How do you hold on to a protein surface that mixes oily side chains, charges and exposed backbone? A partner has to cover the greasy parts without leaving polar groups stranded. That is the problem posed by this site on a bacterial NUDIX hydrolase. All the structures and binding effects here are computed, and none is measured.

The target: MPALYSFVALTFCIDASKRVLLVQESKPDCRGRYYVPAGRGETGEDPLRLAWRVTLEKTGLEVDPFGIVGIEHNPPIGQYPGQLRVFVVAQALDGLPKRTEDEHSMGAVWVPHEDVRGLKLRSEDFLPWLDDLIQGTQPLLPAAFWRTLGGPR

The starting 88-residue minibinder: SRRERMERIREEIYNLVYEFFRLQVELNASSDPEERERLKARIEETLKKIKKKVEEYAKLEALDGKTRQSRLLKKLLEFLIALAADLD

Modelled complex:
Amino acid sequence: MPALYSFVALTFCIDASKRVLLVQESKPDCRGRYYVPAGRGETGEDPLRLAWRVTLEKTGLEVDPFGIVGIEHNPPIGQYPGQLRVFVVAQALDGLPKRTEDEHSMGAVWVPHEDVRGLKLRSEDFLPWLDDLIQGTQPLLPAAFWRTLGGPR
Amino acid sequence: SRRERMERIREEIYNLVYEFFRLQVELNASSDPEERERLKARIEETLKKIKKKVEEYAKLEALDGKTRQSRLLKKLLEFLIALAADLD
């Protein structure tokens, strides 16, 4: 049987003060915990489009995704499908992030990158990628490296 | 057309941004002082090229009465400058 997979985009938005855009999660199992803007792709959705969409939904900020930081492969385990996790870097346009709760999040905030580890995080899995990006030890793949055939760009 | 020029300039800016990250990785992997100085000089040159192209893009966008994309590109440049400042 072929393995079933979903894919997720995780978005690093970092400003010139090296603050990172974080979402305060609203789902019951992680409510109040912080994470990067992230979400599961819809059928045919390009990961950069996904990064744009989930960041807008969860933070209220429109972003310009401009590169791919890395890709993680989580293989299937038992009945749980596998997951491809695409880490995208983007620049945020002007504006204040969402400050009130809706169906997507409790809101979003800019956090100095040094303070991220002091927050109650949904998961720490993004931290190695974030550290490498900030420290300049991570090459960046062009956005055009990923091509979604037949889909919108 | 003006739109085609603007898109070409934007594409050139992103190619320089990718080069900036490549040079940073090379610098962080180098222990040779002469190589490190050459790489720092290339990073500074790359940032100057990005700045010049962002200014060119902004002039063209302003002819359309718009500033949105130029403001985004300027924020990107400011971020790269902040990353480069940590190379000292």
């Amino acid at each position: 049987m072929p393995a079933l997979y979903s894919f997720v985009a995780l978005t690093f938005c970092i400003d010139a003060s090296k603050r990172v855009l974080l979402v305060q999660e609203s789902k019951p199992d992680c409510r109040g915990r912080y994470y990067v803007p992230a979400g599961r792709g819809e059928t045919g959705e390009d990961p950069l489009r996904l990064a744009w969409r989930v960041t807008l939904e969860k933070t209220g900020l429109e972003v310009d995704p401009f590169g791919i930081v890395g890709i993680e492969h989580n293989p299937p385990i038992g009945q749980y499908p596998g997951q491809l996790r695409v880490f995208v870097v983007a620049q945020a346009l002007d504006g204040l992030p969402k400050r009130t709760e809706d169906e997507h999040s409790m809101g979003a905030v800019w956090v100095p990158h040094e303070d991220v580890r002091g927050l109650k995080l949904r998961s720490e899995d993004f931290l190695p990628w974030l550290d490498d990006l900030i420290q300049g030890t991570q090459p960046l793949l062009p956005a055009a490296f990923w091509r979604t055939l037949g889909g919108p760009r | 057309s003006r739109r085609e020029r603007m898109e070409r300039i934007r594409e050139e800016i992103y190619n320089l941004v990718y080069e900036f990250f490549r040079l940073q990785v090379e610098l962080n992997a180098s222990s040779d002082p002469e190589e490190r100085e050459r790489l720092k000089a290339r990073i500074e040159e790359t940032l100057k090229k990005i700045k010049k192209k962002v200014e060119e893009y902004a002039k063209l966008e302003a002819l359309d009465g718009k500033t949105r994309q130029s403001r985004l590109l300027k924020k990107l440049l400011e971020f790269l400058i902040a990353l480069a400042a940590d190379l000292d």

The binder's first helix lies across the target's Asp64, Phe66 and the stretch from Leu133 to Ala143. Its third helix reaches the target's Ile14, Ala16, Lys18 and Gln91 to Asp94. Each step makes several swaps in the best binder so far, the parent sequence, so no swap is tested alone.

## Step 1: positions 21 and 72

Swapping phenylalanine 21 to arginine and leucine 72 to alanine is predicted to favor binding. Phe21, in the first helix, simply rests against the target's Leu133 and Leu140. Arginine keeps those contacts, adds a salt bridge to target Asp132, and hydrogen-bonds to the backbone there and at Leu133 and Gln138. Ala72, in the third helix, gives up target Asp64 but still meets Leu93. The added polar bonds plausibly help, and this becomes the parent sequence.

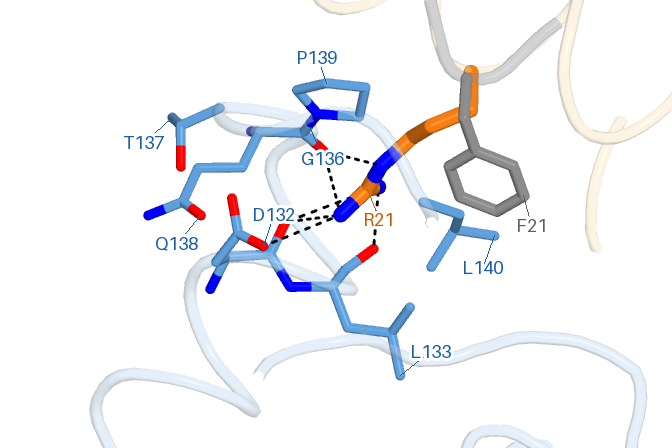
Phenylalanine 21 to arginine, with the old side chain gray, the new one orange, and target residues including Asp132, Leu133 and Leu140 blue. Only one of the repeated predictions is pictured each time, with dashes for its possible hydrogen bonds; the text goes by what most predictions agree on, which may be fewer bonds.

## Step 2: positions 14 and 24

Now take tyrosine 14 to isoleucine and glutamine 24 to arginine: the computed consequence is a large loss. Tyr14 hydrogen-bonds to target Asp64 and leans on Phe66. Isoleucine has no hydroxyl to offer, and the binder settles differently, with Ile14 against the target's Leu141, Pro142 and Phe145. Arg24 gains a bond to the backbone of target Gln135, apparently too little compensation.

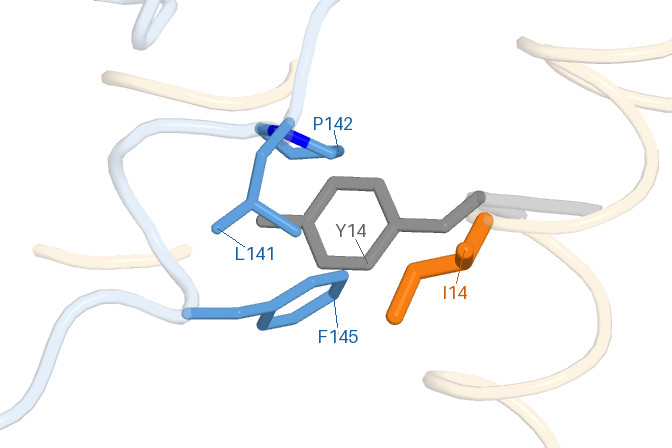
Tyrosine 14 to isoleucine near target Leu141, Pro142 and Phe145, with the old binder laid onto the new pose.

## Step 3: positions 78 and 83

With glutamate 78 to lysine and leucine 83 to proline, predicted affinity falls far below that of the parent sequence. Lys78 sits closer against target Ala16, but Pro83 abandons Ile134 and only grazes Lys18. Proline also lacks the amide hydrogen a helix needs, so it may distort the third helix. Elsewhere, binder Arg21 loses target Asp132.

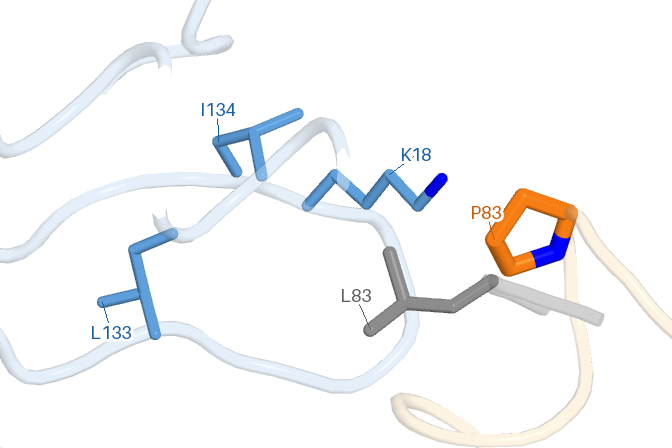
Leucine 83 to proline, beside target Lys18, Leu133 and Ile134.

## Step 4: positions 14, 21, 44 and 79

Combining tyrosine 14 to isoleucine, arginine 21 to phenylalanine, glutamate 44 to aspartate and phenylalanine 79 to isoleucine should make binding much weaker. Ile14 still touches target Phe66 but cannot bond to Asp64, and Phe21 keeps only nonpolar contacts. Position 44 has no steady target partner, and Ile79 keeps the same neighbors. The missing polar bonds are the likeliest cost.

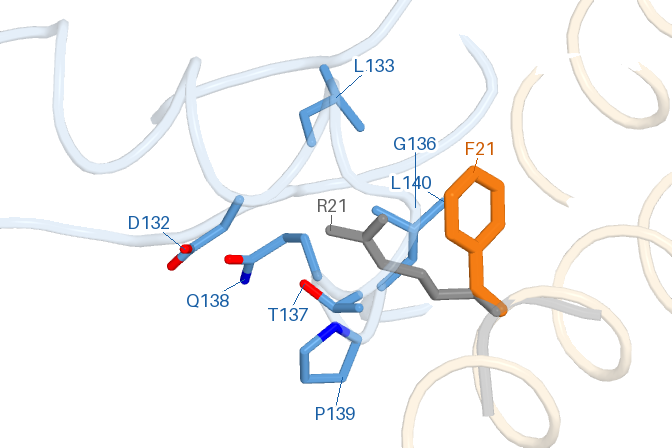
Arginine 21 to phenylalanine, among target residues including Asp132, Leu133 and Leu140.

## Step 5: positions 18 and 82

The variant with tyrosine 18 to arginine and alanine 82 to glutamate is expected to bind far less tightly than the parent sequence. Tyr18 normally bonds to the backbone of target Phe66 and Ala143 while covering Pro142; Ala82 just brushes Ala16 and Lys18. The variant has no reliable modelled placement, so we cannot read new contacts. A flexible charge may be a poor substitute for that ring.

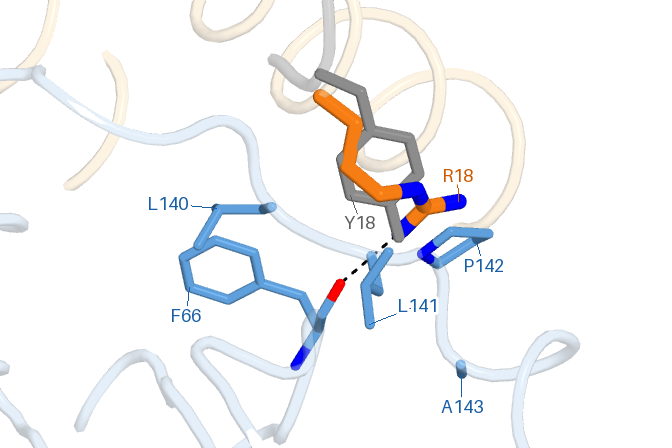
Tyrosine 18 to arginine, with target Phe66 and Leu140 through Ala143.

## Step 6: positions 10 and 14

Swapping arginine 10 to asparagine and tyrosine 14 to arginine is strongly unfavorable for predicted binding. Asn10 drops the salt bridge to target Asp64. Arg14 takes it over and bonds to the backbone of target Pro65, but leaves Phe66. Moving the charge apparently cannot replace having both a charge and a ring here.

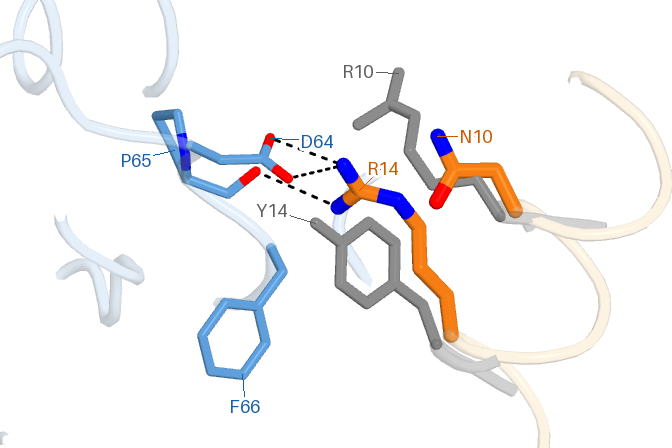
Tyrosine 14 to arginine and arginine 10 to asparagine, near target Asp64, Pro65 and Phe66.

## Step 7: positions 25, 68, 69 and 72

Take valine 25 to alanine, arginine 68 to lysine, glutamine 69 to lysine and alanine 72 to arginine, and the computed result is a large loss. Val25 spans the target loop from Thr137 to Pro139, whereas alanine reaches only Gln138. Lys68 keeps the old contacts, Lys69 finds no steady partner, and Arg72 adds target Asp64. Binder Arg21 also loses target Asp132, so a looser hold around the loop may be responsible.

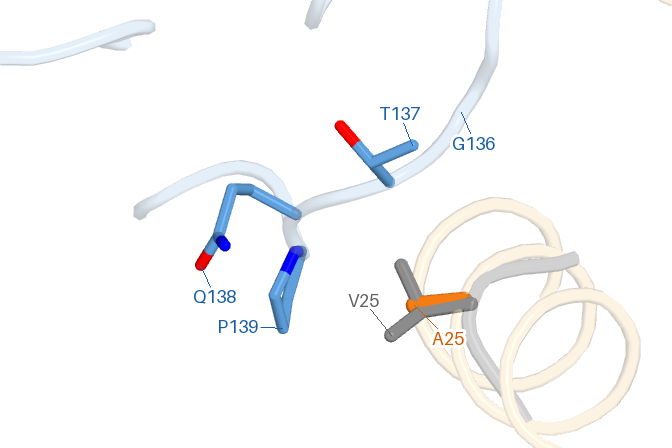
Valine 25 to alanine, against target Gly136 through Pro139.

## Step 8: positions 21 and 78

With arginine 21 to lysine and glutamate 78 to isoleucine, predicted affinity drops below that of the parent sequence. Lysine keeps the backbone bond to target Leu133 and the contact with Leu140, but misses Asp132 and Gln138. Its single amine probably cannot bridge as widely as arginine's guanidinium. Ile78 settles against target Ala16.

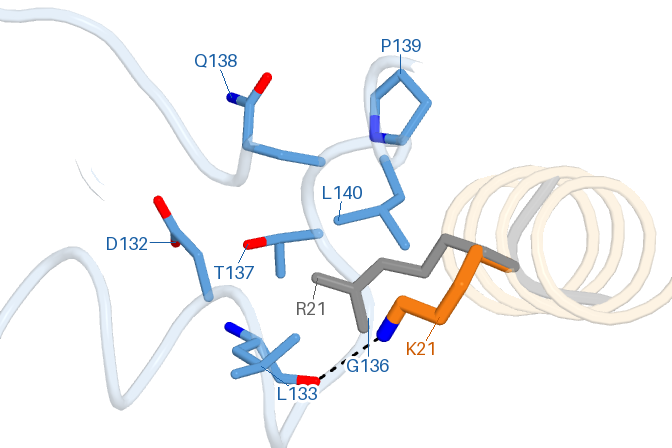
Arginine 21 to lysine, with target Asp132, Leu133 and Gly136 through Leu140.

## Step 9: positions 24 and 75

Introducing glutamine 24 to glutamate and lysine 75 to arginine should weaken binding greatly. Glu24 still lies against target Gly136. Arg75 keeps the salt bridge to target Asp94 and adds a backbone bond at Ala92. Binder Arg21 does lose its salt bridge to target Asp132, but the contacts hardly explain so large a drop.

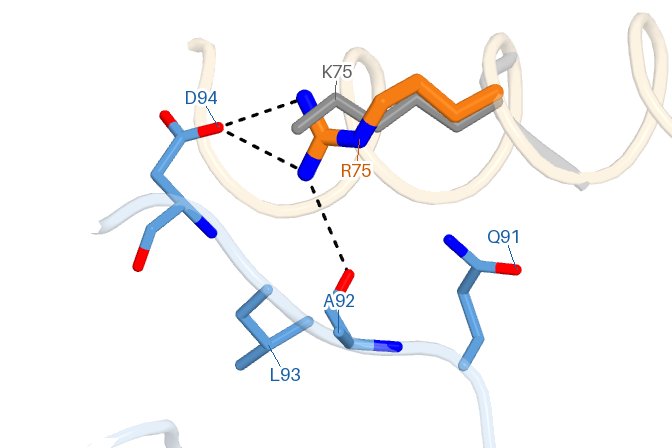
Lysine 75 to arginine, beside target Gln91 through Asp94.

## Step 10: positions 17 and 18

The variant with valine 17 to tyrosine and tyrosine 18 to phenylalanine is modelled as binding much less tightly. Both rings make broader nonpolar contact around target Phe66 and Leu140. But Phe18 has no hydroxyl for the backbone of target Phe66 and Ala143, and binder Arg21 loses its bonds to target Asp132 and Gln138. Extra packing seems a poor trade for those bonds.

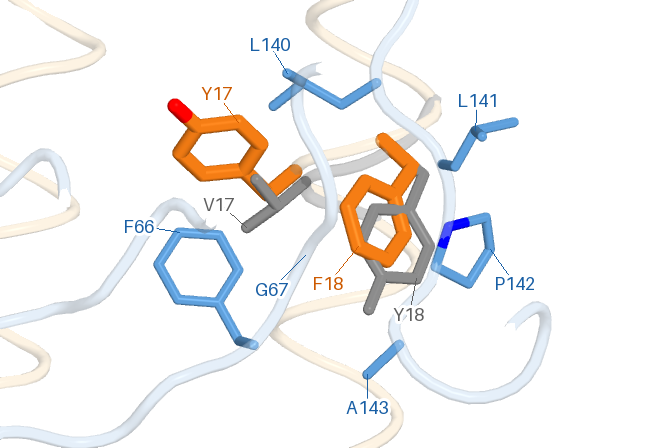
Tyrosine 18 to phenylalanine and valine 17 to tyrosine, near target Phe66, Gly67 and Leu140 through Ala143.

## Step 11: positions 21 and 71

Swapping arginine 21 to glutamine and arginine 71 to glutamate is predicted to be highly unfavorable. The shorter Gln21 retains only target Leu140. Glu71 forfeits a salt bridge to target Asp94, as does binder Lys75, although Arg68 picks one up. Both helices lose polar anchors, and either could matter.

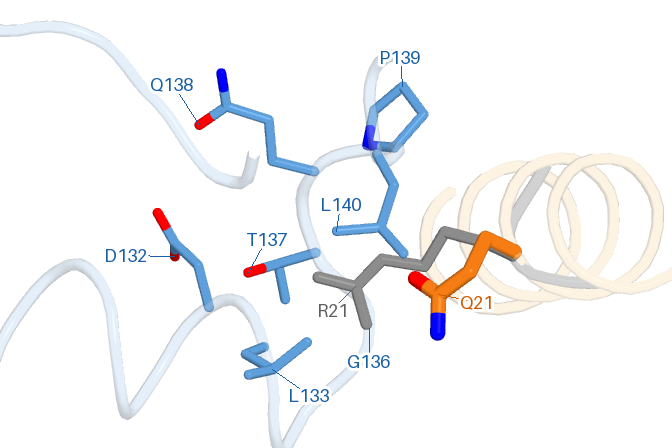
Arginine 21 to glutamine, near target Asp132, Leu133 and Leu140.

## Step 12: positions 21, 68, 72 and 75

Now take arginine 21 to tyrosine, arginine 68 to lysine, alanine 72 to glycine and lysine 75 to glutamate: the computed consequence is a gain. Tyr21 gives up target Asp132, but covers Leu133, Gly136 and Leu140 and bonds to the Leu133 backbone.

In the third helix, Lys68 trades a salt bridge with target Glu62 for a backbone-to-backbone bond with Asp94. Gly72 only skims the target, perhaps making room for binder Gln69, which now bonds to target Asp64 and Gln91. Glu75 leaves target Asp94 for the Ala16 backbone, despite the like charge of Asp15 nearby. The credit belongs to the set, which becomes the parent sequence.

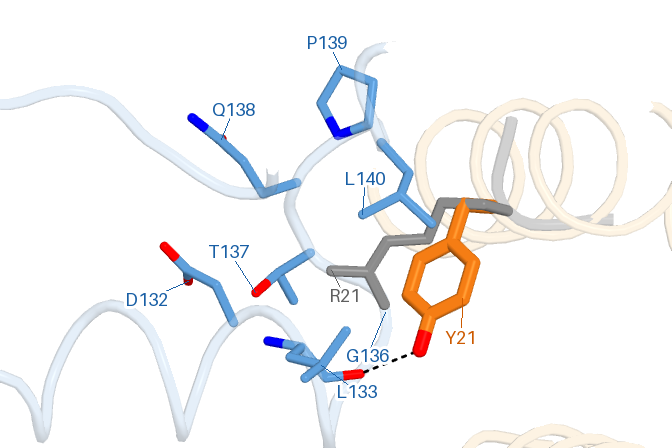
Arginine 21 to tyrosine, among target residues including Leu133, Gly136 and Leu140.

## Step 13: positions 25 and 75

With valine 25 to alanine and glutamate 75 to lysine, predicted affinity is greatly diminished. Ala25 gains a backbone bond to target Gly136 but loses Thr137. Lys75 returns from target Ala16 to Asp94, while binder Gln69 loses its bonds to target Asp64 and Gln91. Restoring a salt bridge may come at the expense of the surrounding fit.

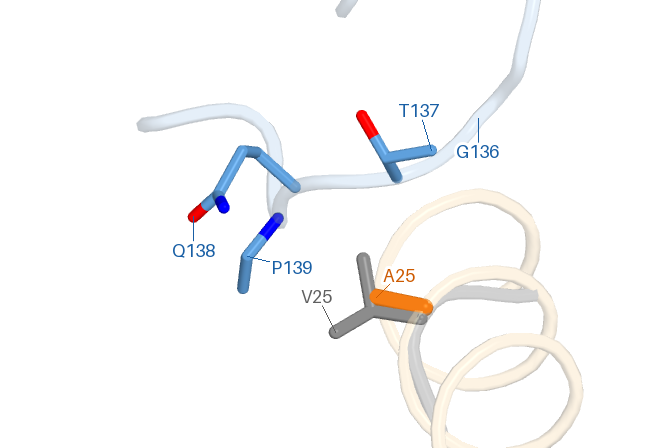
Valine 25 to alanine, beside target Gly136, Thr137, Gln138 and Pro139.

## Step 14: positions 21, 68, 71 and 73

Combining tyrosine 21 to phenylalanine, lysine 68 to glutamate, arginine 71 to glutamine and leucine 73 to methionine should make binding weaker. Phe21 covers the same patch without the bond to target Leu133, and Gln71 touches Asp94 without a salt bridge. Glu68 keeps the old contacts, and Met73 meets target Gln91 through a backbone bond. Again, lost polar bonds are a plausible cause.

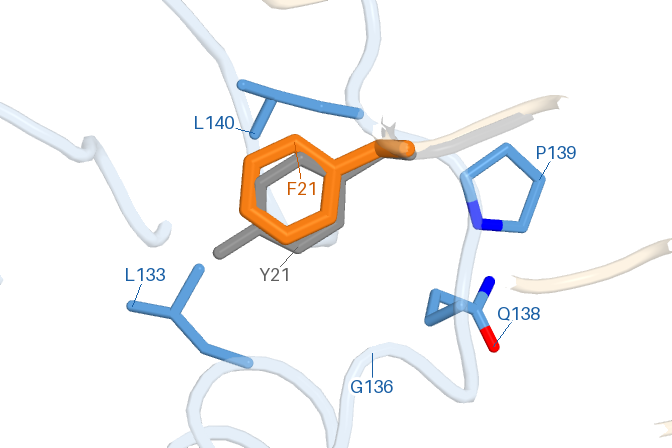
Tyrosine 21 to phenylalanine, with target Leu133, Gly136 and Gln138 through Leu140.

## Step 15: positions 17, 75, 82 and 83

The variant with valine 17 to tyrosine, glutamate 75 to glutamine, alanine 82 to isoleucine and leucine 83 to isoleucine is expected to bind far less tightly. The binder shifts. Tyr17 loses target Phe66, while Gln75 moves to Asp64, Phe66 and Gln91. Ile82 presses against target Ala16 and Lys18, and Ile83 keeps Ile134 but leaves Gln135 and Gly136. Binder Arg10 and Tyr14 both release target Asp64, perhaps because the added bulk displaces the helices.

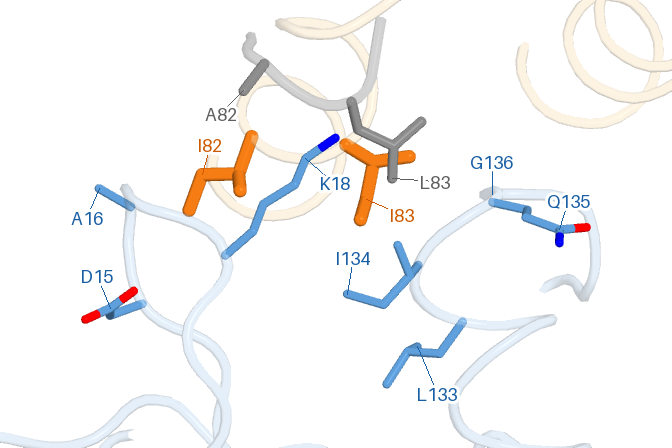
Leucine 83 to isoleucine and alanine 82 to isoleucine, near target Ala16, Lys18 and Ile134.

## Step 16: positions 28 and 86

Swapping asparagine 28 to valine and aspartate 86 to alanine is unfavorable for predicted binding. Asn28 bonds to the backbone of target Gln135 and Gly136, whereas valine merely touches Thr137. Ala86 cannot keep the salt bridge to target Lys18. These polar contacts at the interface's edge appear to contribute.

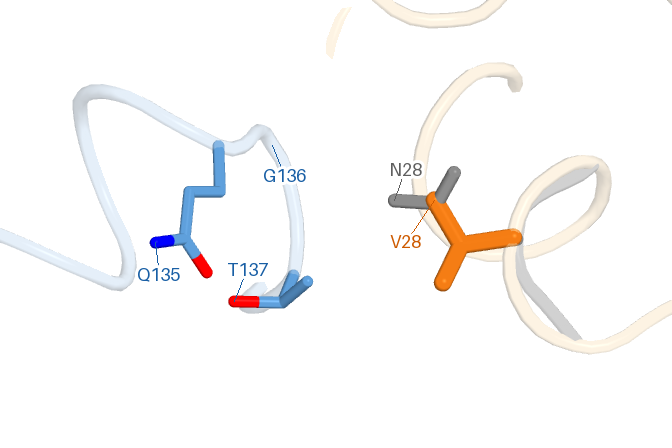
Asparagine 28 to valine, beside target Gln135, Gly136 and Thr137.

## Step 17: positions 21, 75, 76 and 82

Take tyrosine 21 to tryptophan, glutamate 75 to asparagine, leucine 76 to proline and alanine 82 to glutamine, and the computed result is a large loss. No dependable arrangement of the complex emerges, so explanations are tentative. Pro76 replaces a leucine that rests on target Phe66 and may break the third helix, while Trp21 may be too bulky beside target Leu133.

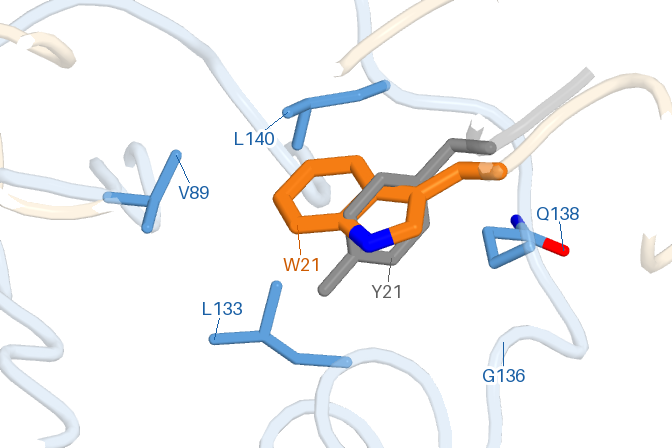
Tyrosine 21 to tryptophan near target Val89, Leu133 and Leu140, with the variant laid onto the earlier design's pose.

## What this target asks for

The best design comes from step 12, carrying Tyr21, Lys68, Gly72 and Glu75. It is predicted to bind far better than the start, with a confidently modelled interface.

Its sequence: SRRERMERIREEIYNLVYEFYRLQVELNASSDPEERERLKARIEETLKKIKKKVEEYAKLEALDGKTKQSRGLKELLEFLIALAADLD

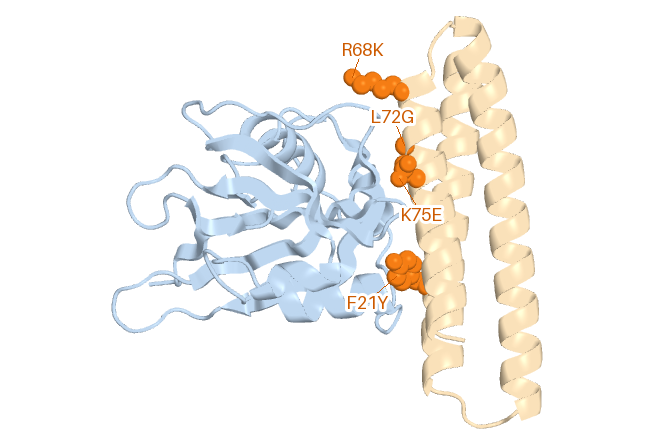
The final complex, with the target pale blue, the binder pale orange, and side chains that differ from the start as orange spheres.

In the binder's first helix, the predictions favor side chains that both cover surface and hydrogen-bond: tyrosines at 14 and 18 around target Phe66, and tyrosine or arginine at 21 beside target Leu133 and Leu140. They favor keeping Arg10 for target Asp64, and Val25 and Asn28 along the target's Gln135 to Pro139.

In the third helix, they favor a small residue at 72, together with Lys68, Gln69 and Glu75. Hydrophobic Leu76, Phe79 and Leu83 cover the target's Phe66, Ile14 and Ile134, while Arg71 and Asp86 pair with its Asp94 and Lys18.

With the caution that every swap came in company, the predictions argue against helix prolines, extra bulk at binder positions 17 and 82, shrinking Val25, and trading hydrogen bonds for nonpolar contact alone.